The target is a copper amine oxidase-like N-terminal domain-containing protein from Brevibacillus, possibly just one domain of it. The site consists mainly of strands, with adjoining loops and a short stretch of helix, and the binder is a nanobody (VHH).

Target sequence: MSVTVDNKKLVQQVFAENDVTYVTLRELADILGVTIQWDDSTQTATLIQDNYNTLKIPVGGDRFVLNGQPIPVPAKAKLYNNTILVVPLRDVAEMLECHVFFAQNRGKKSIIVVPPAFEPQQP

Starting nanobody: QLQLVESGGGLVQAGGSMRLSCAASGTIINYGMGWHRQAPGKQRELVANIDFGIRSYDDSVKGRFTISRDNTKNTVYLQMNSLKVEDTAVYYCAASYGSSDEPDYWGQGTQVTVSS

All structures and effects on binding described here are computed predictions, not laboratory measurements. Numbering runs sequentially along each chain rather than following an antibody scheme. Each variant changes the baseline, the best nanobody so far.

## Variant 1

Problem: What does F52→V do in CDR2?

Solution: It scores below the baseline. F52 nestles among target residues L25, R26, I36, W38 and L85, whereas the valine variant cannot be placed reliably. Valine is probably too small for this largely hydrophobic pocket.

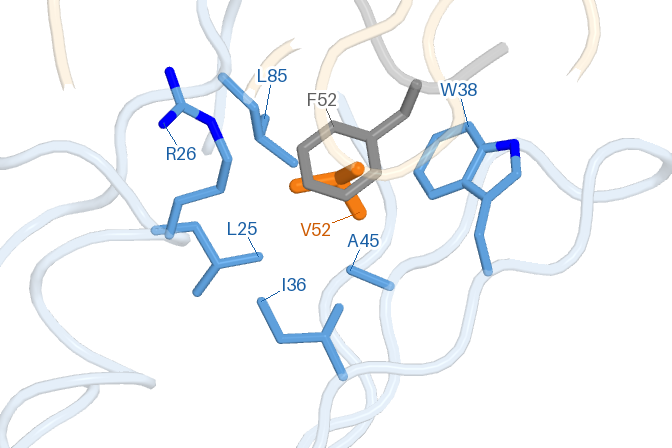
F52→V, with the old side chain gray, the new one orange and target L25, R26, I36, W38, A45 and L85 blue. Throughout, dashed lines are the polar contacts of just the one model drawn; the description keeps to bonds found in a majority of the models.

## Variant 2

Problem: How does I29→E fare in CDR1?

Solution: It scores far above the baseline and replaces it. I29 makes a backbone hydrogen bond to target R26, which E29 only grazes, so the contacts do not explain the gain. Longer-range attraction between glutamate and arginine may contribute.

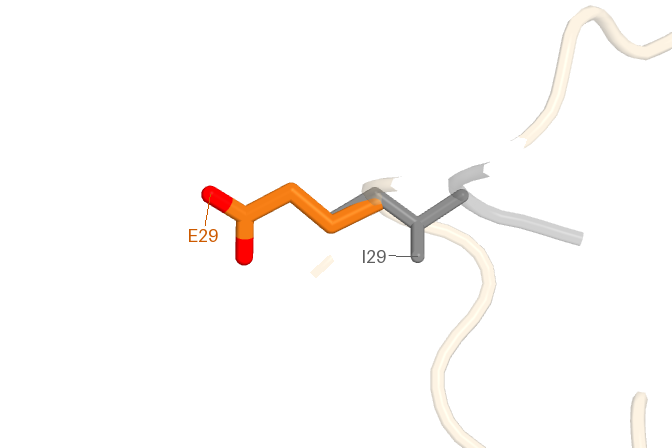
I29→E, with no target residue near enough to draw.

## Variant 3

Problem: What follows from G32→D in CDR1?

Solution: The variant falls far below the baseline. G32 lightly touches target R26, T83 and I84, and aspartate leaves the binding geometry uncertain. There may be no room for a side chain.

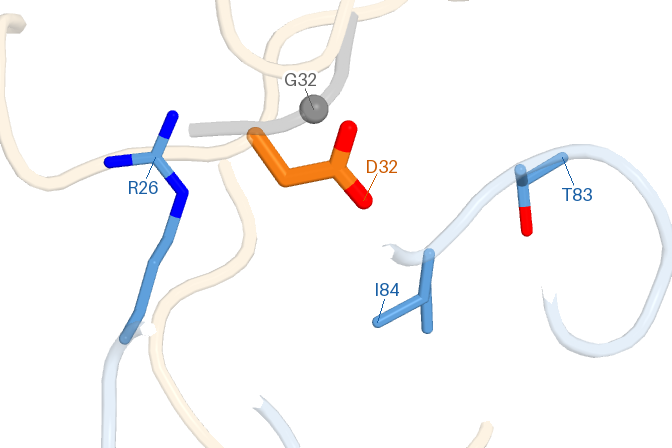
G32→D beside target R26, T83 and I84.

## Variant 4

Problem: What happens when F52→D puts a charge in CDR2?

Solution: It scores far below the baseline, with no dependable model of the complex. Aspartate likely forfeits the ring's packing and is costly to bury, even near target R26.

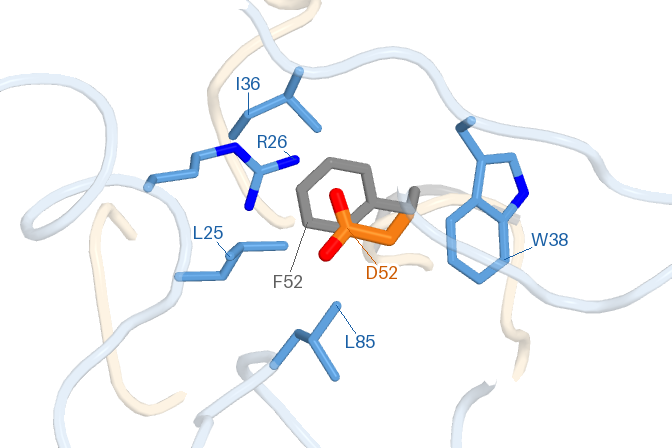
F52→D, overlaid on the earlier pose, with target L25, R26, I36, W38 and L85.

## Variant 5

Problem: How does the CDR2 change I54→W compare?

Solution: Tryptophan scores far below isoleucine. I54 rests against target W38, V59, L79 and L85, while the variant has no reliable placement. Both side chains are hydrophobic, so excess bulk is the likely cause.

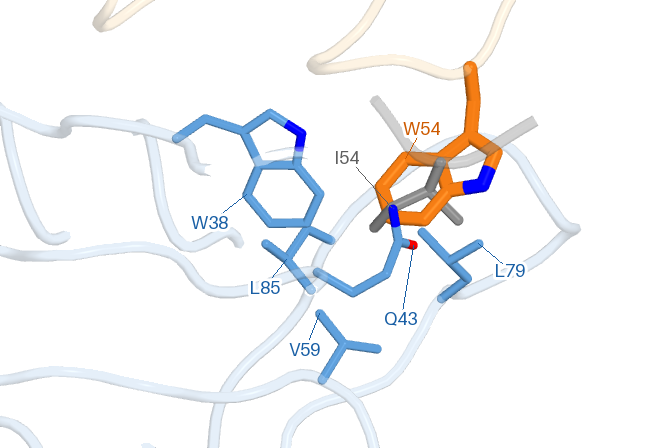
I54→W among target W38, Q43, V59, L79 and L85.

## Variant 6

Problem: What does S96→T do in CDR3?

Solution: It scores above the baseline and is carried forward. Both residues merely brush target I84, leaving the gain unexplained by contacts. Branched threonine might steady the loop.

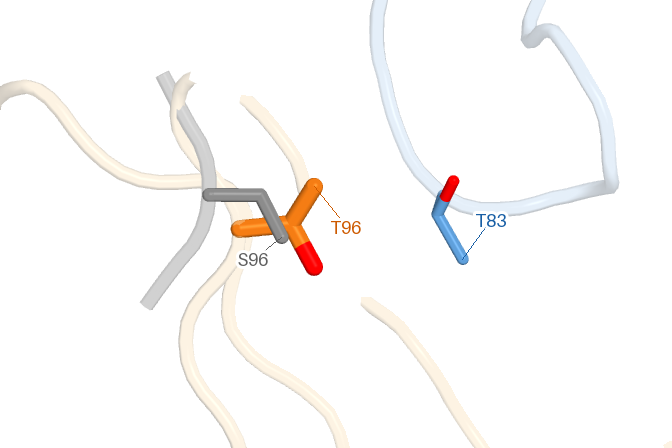
S96→T near target T83.

## Variant 7

Problem: With T96 in place, how does F52→D fare?

Solution: Again it lands far below the baseline. The ring's pocket contacts give way to an uncertain complex, suggesting that T96 cannot compensate for them.

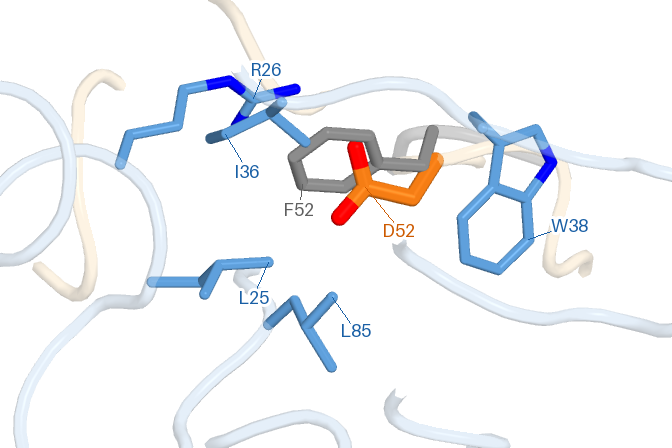
F52→D, superimposed on the earlier pose, with target L25, R26, I36, W38 and L85.

## Variant 8

Problem: What is the effect of N49→K in CDR2?

Solution: It scores far below the baseline. N49 lies against target N82 and T83 and hydrogen-bonds to their backbone, but lysine keeps only the T83 packing. Binder I54 gains contact with T83, while binder N30, L46 and D51 lose contacts with target R26, N82 and I84, respectively. The short amide probably aligns the interface in a way that long, charged lysine cannot.

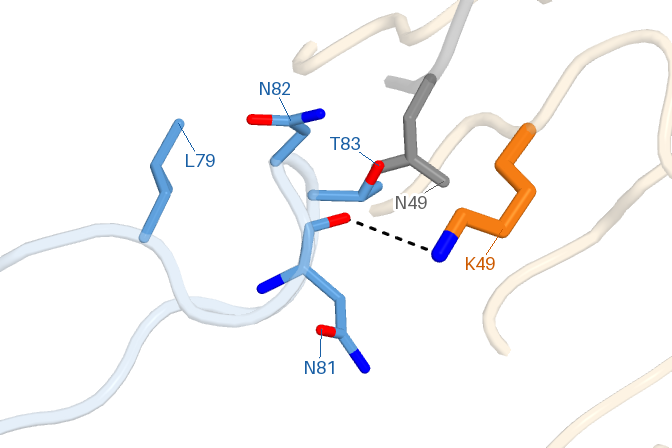
N49→K beside target L79, N81, N82 and T83.

## Variant 9

Problem: Where does G53→R in CDR2 rank?

Solution: It ranks far below the baseline. G53 forms a backbone hydrogen bond with target Q43, whereas arginine yields no trustworthy arrangement. This turn may need glycine's small size or flexibility.

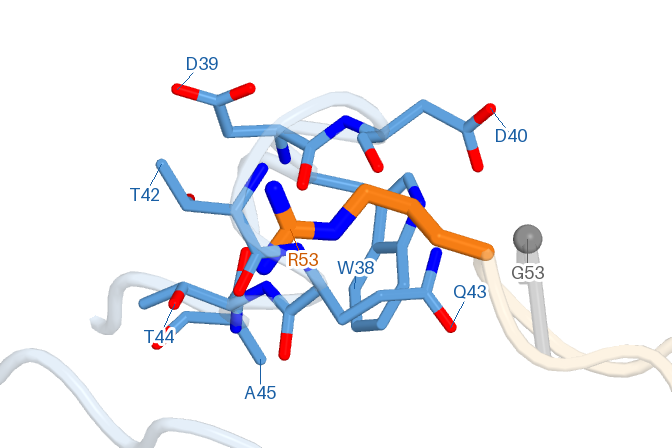
G53→R, overlaid on the earlier pose, near target residues including W38, D40 and Q43.

## Variant 10

Problem: What comes of R55→T in CDR2?

Solution: The variant scores below the baseline. R55 just reaches target D40, and threonine makes no consistent target contact. A weak attraction between opposite charges may be lost.

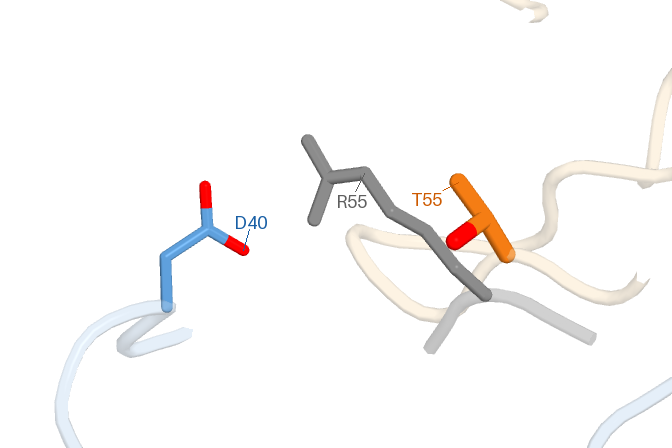
R55→T near target D40.

## Variant 11

Problem: How does N30→S in CDR1 compare?

Solution: It scores about level with the baseline and is not kept. The backbone hydrogen bond from N30 to target R26 fades to a glancing contact, suggesting that this bond matters little by itself.

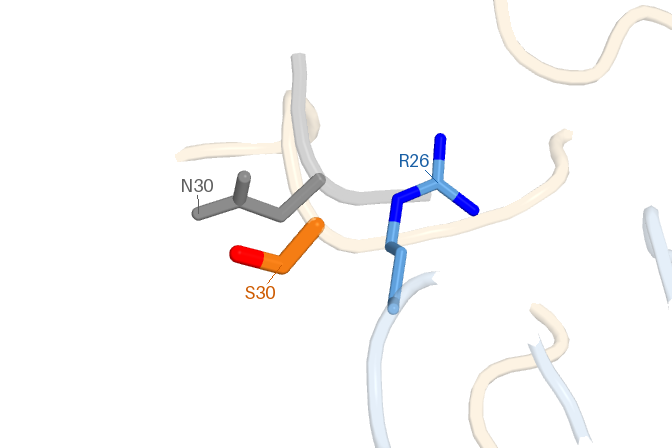
N30→S beside target R26.

## Variant 12

Problem: What does S99→L do in CDR3?

Solution: It scores above the baseline and takes its place. Serine packs only against target V14. Leucine covers target Q13, V14, F15, T24 and Y80, with backbone hydrogen bonds to Q13 and Y80, and binder T96 now meets target T83. The larger nonpolar side chain appears to seat CDR3 on this partly aromatic patch.

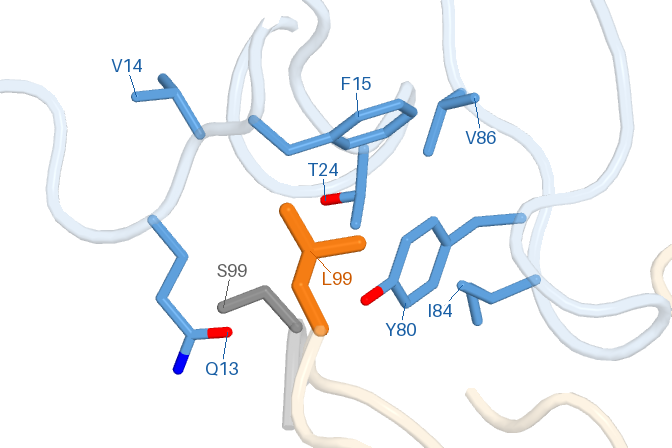
S99→L among target Q13, V14, F15, T24, Y80, I84 and V86.

## Variant 13

Problem: With L99 present, what does F52→D do?

Solution: It still scores far below the baseline, and the complex cannot be modelled with confidence. The added CDR3 contacts apparently cannot replace the ring's packing around target W38 and L85.

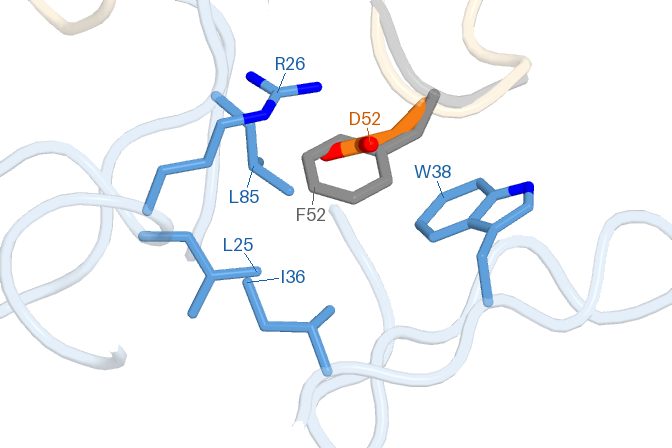
F52→D, laid onto the earlier pose, with target L25, R26, I36, W38 and L85.

## Variant 14

Problem: How does L99→A fare in CDR3?

Solution: Alanine scores below leucine. Of leucine's contacts, only the packing against target V14 survives, and binder T96 loses target T83. Like serine, alanine seems too short to span the patch.

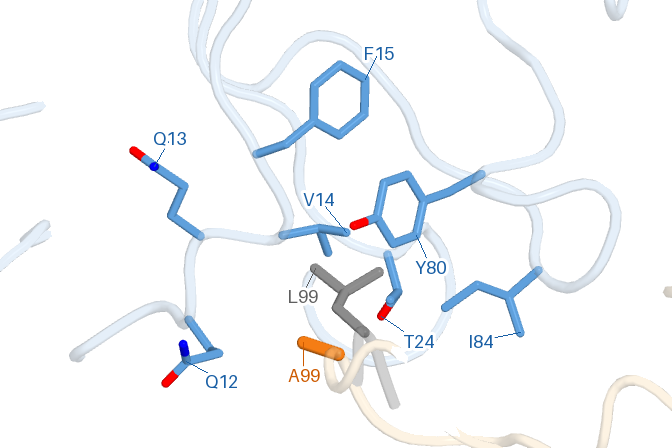
L99→A near target residues including Q13, V14, F15, T24 and Y80.

## Variant 15

Problem: What about L99→W at the same position?

Solution: This also scores below the baseline. Tryptophan retains packing with target Q13, V14, F15 and Y80, but loses T24 and the backbone hydrogen bonds. Fit therefore seems to matter more than hydrophobic bulk.

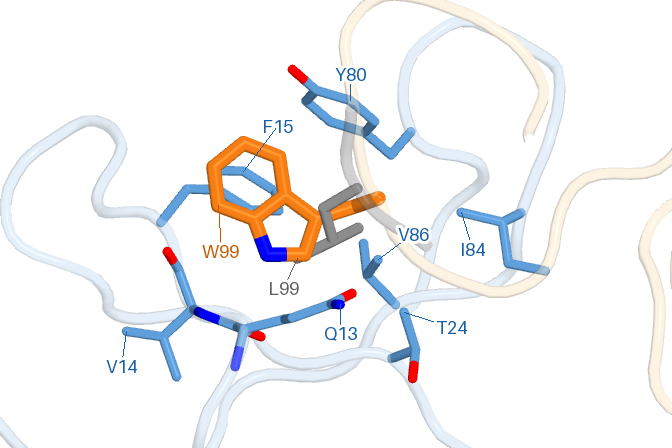
L99→W near target residues including Q13, V14, F15, T24 and Y80.

## Variant 16

Problem: What follows from Y97→F in CDR3?

Solution: The variant roughly ties the baseline, so Y97 stays. Either ring only skims target T24 and I84, and the hydroxyl appears dispensable.

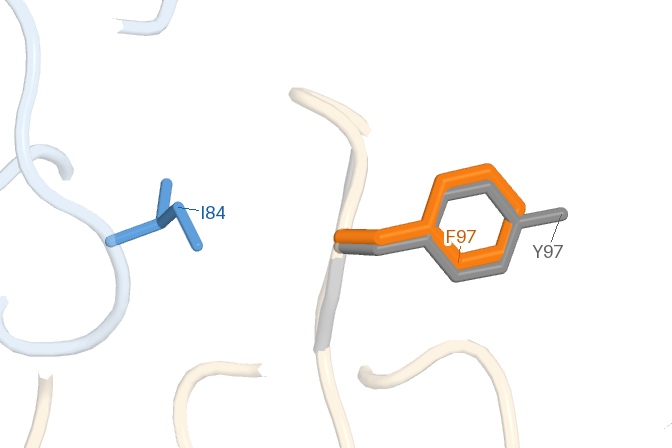
Y97→F beside target I84.

## Variant 17

Problem: Where does G32→T in CDR1 rank?

Solution: It scores far below the baseline. Threonine keeps glycine's faint contact with target T83 and I84, but not R26. Binder I54 and S56 gain contacts with target T83, while binder N30 loses its bond to target R26, and target N82 loses L46's packing and N49's hydrogen bond. Together with the aspartate result, this suggests that a side chain here displaces the nanobody.

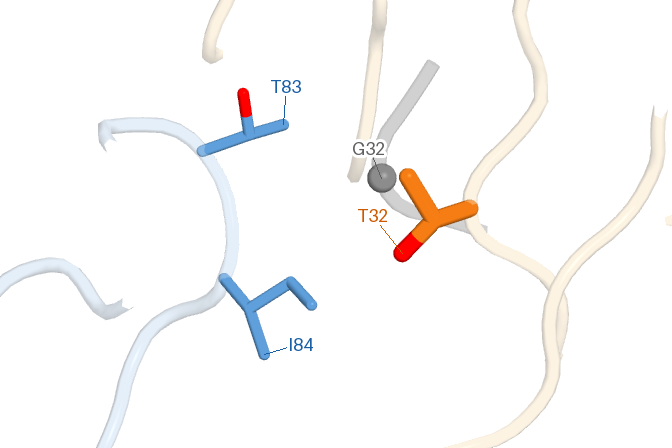
G32→T beside target T83 and I84.

## Variant 18

Problem: What is the effect of N30→D in CDR1?

Solution: It scores about the same as the baseline, which stands. Both residues make a backbone hydrogen bond to target R26, and the added negative charge brings no evident benefit.

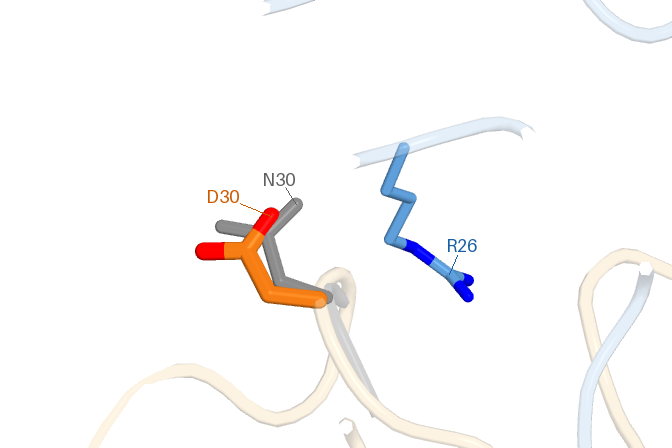
N30→D beside target R26.

## Variant 19

Problem: How does G98→T in CDR3 compare?

Solution: It comes out roughly even with the baseline and is not adopted. Glycine grazes target Q13 and I84, whereas threonine packs against Q13. There seems to be room here, but little reward for filling it.

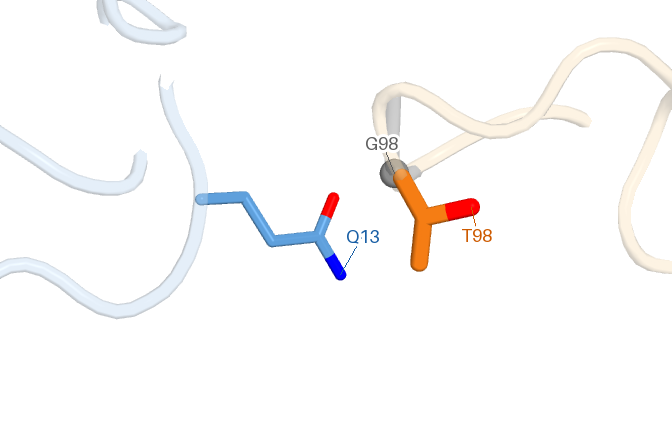
G98→T beside target Q13.

## The resulting design

The best design carries I29→E + S96→T + S99→L. It scores far above the start, and its interface is predicted with confidence.

Final nanobody: QLQLVESGGGLVQAGGSMRLSCAASGTIENYGMGWHRQAPGKQRELVANIDFGIRSYDDSVKGRFTISRDNTKNTVYLQMNSLKVEDTAVYYCAATYGLSDEPDYWGQGTQVTVSS

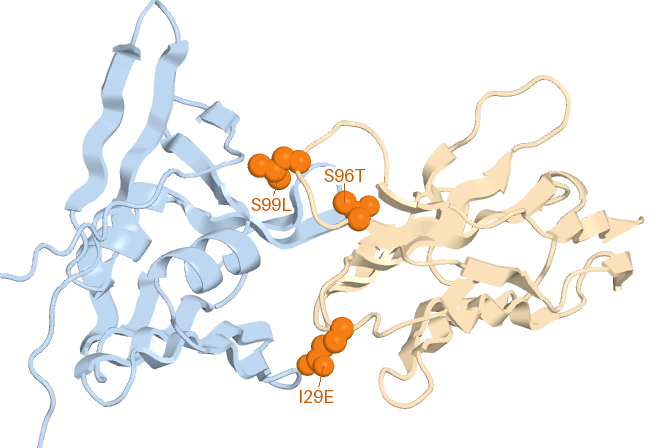
The final complex, with the target pale blue, the binder pale orange and side chains that differ from the start as orange spheres.

## What this target wants

The predictions favor an interface built around CDR2. Aromatic F52 and medium-sized, aliphatic I54 cover the hydrophobic surface around target W38 and L85, while the short amide of N49 bonds to the backbone of target N82 and T83. Binder D51 forms a salt bridge with target R26, although no variant tests it.

In CDR3, the predictions favor leucine at 99 over the smaller and larger residues tried against the patch around target V14 and Y80. They also prefer binder E29, T96 and R55, for reasons the contacts leave less clear. Binder positions 30, 97 and 98 tolerate the changes tried.

For predicted binding, the changes to avoid are replacing glycine at binder position 32 or 53, shrinking or charging F52, putting a bulky ring at 54, and exchanging the amide at 49 for lysine.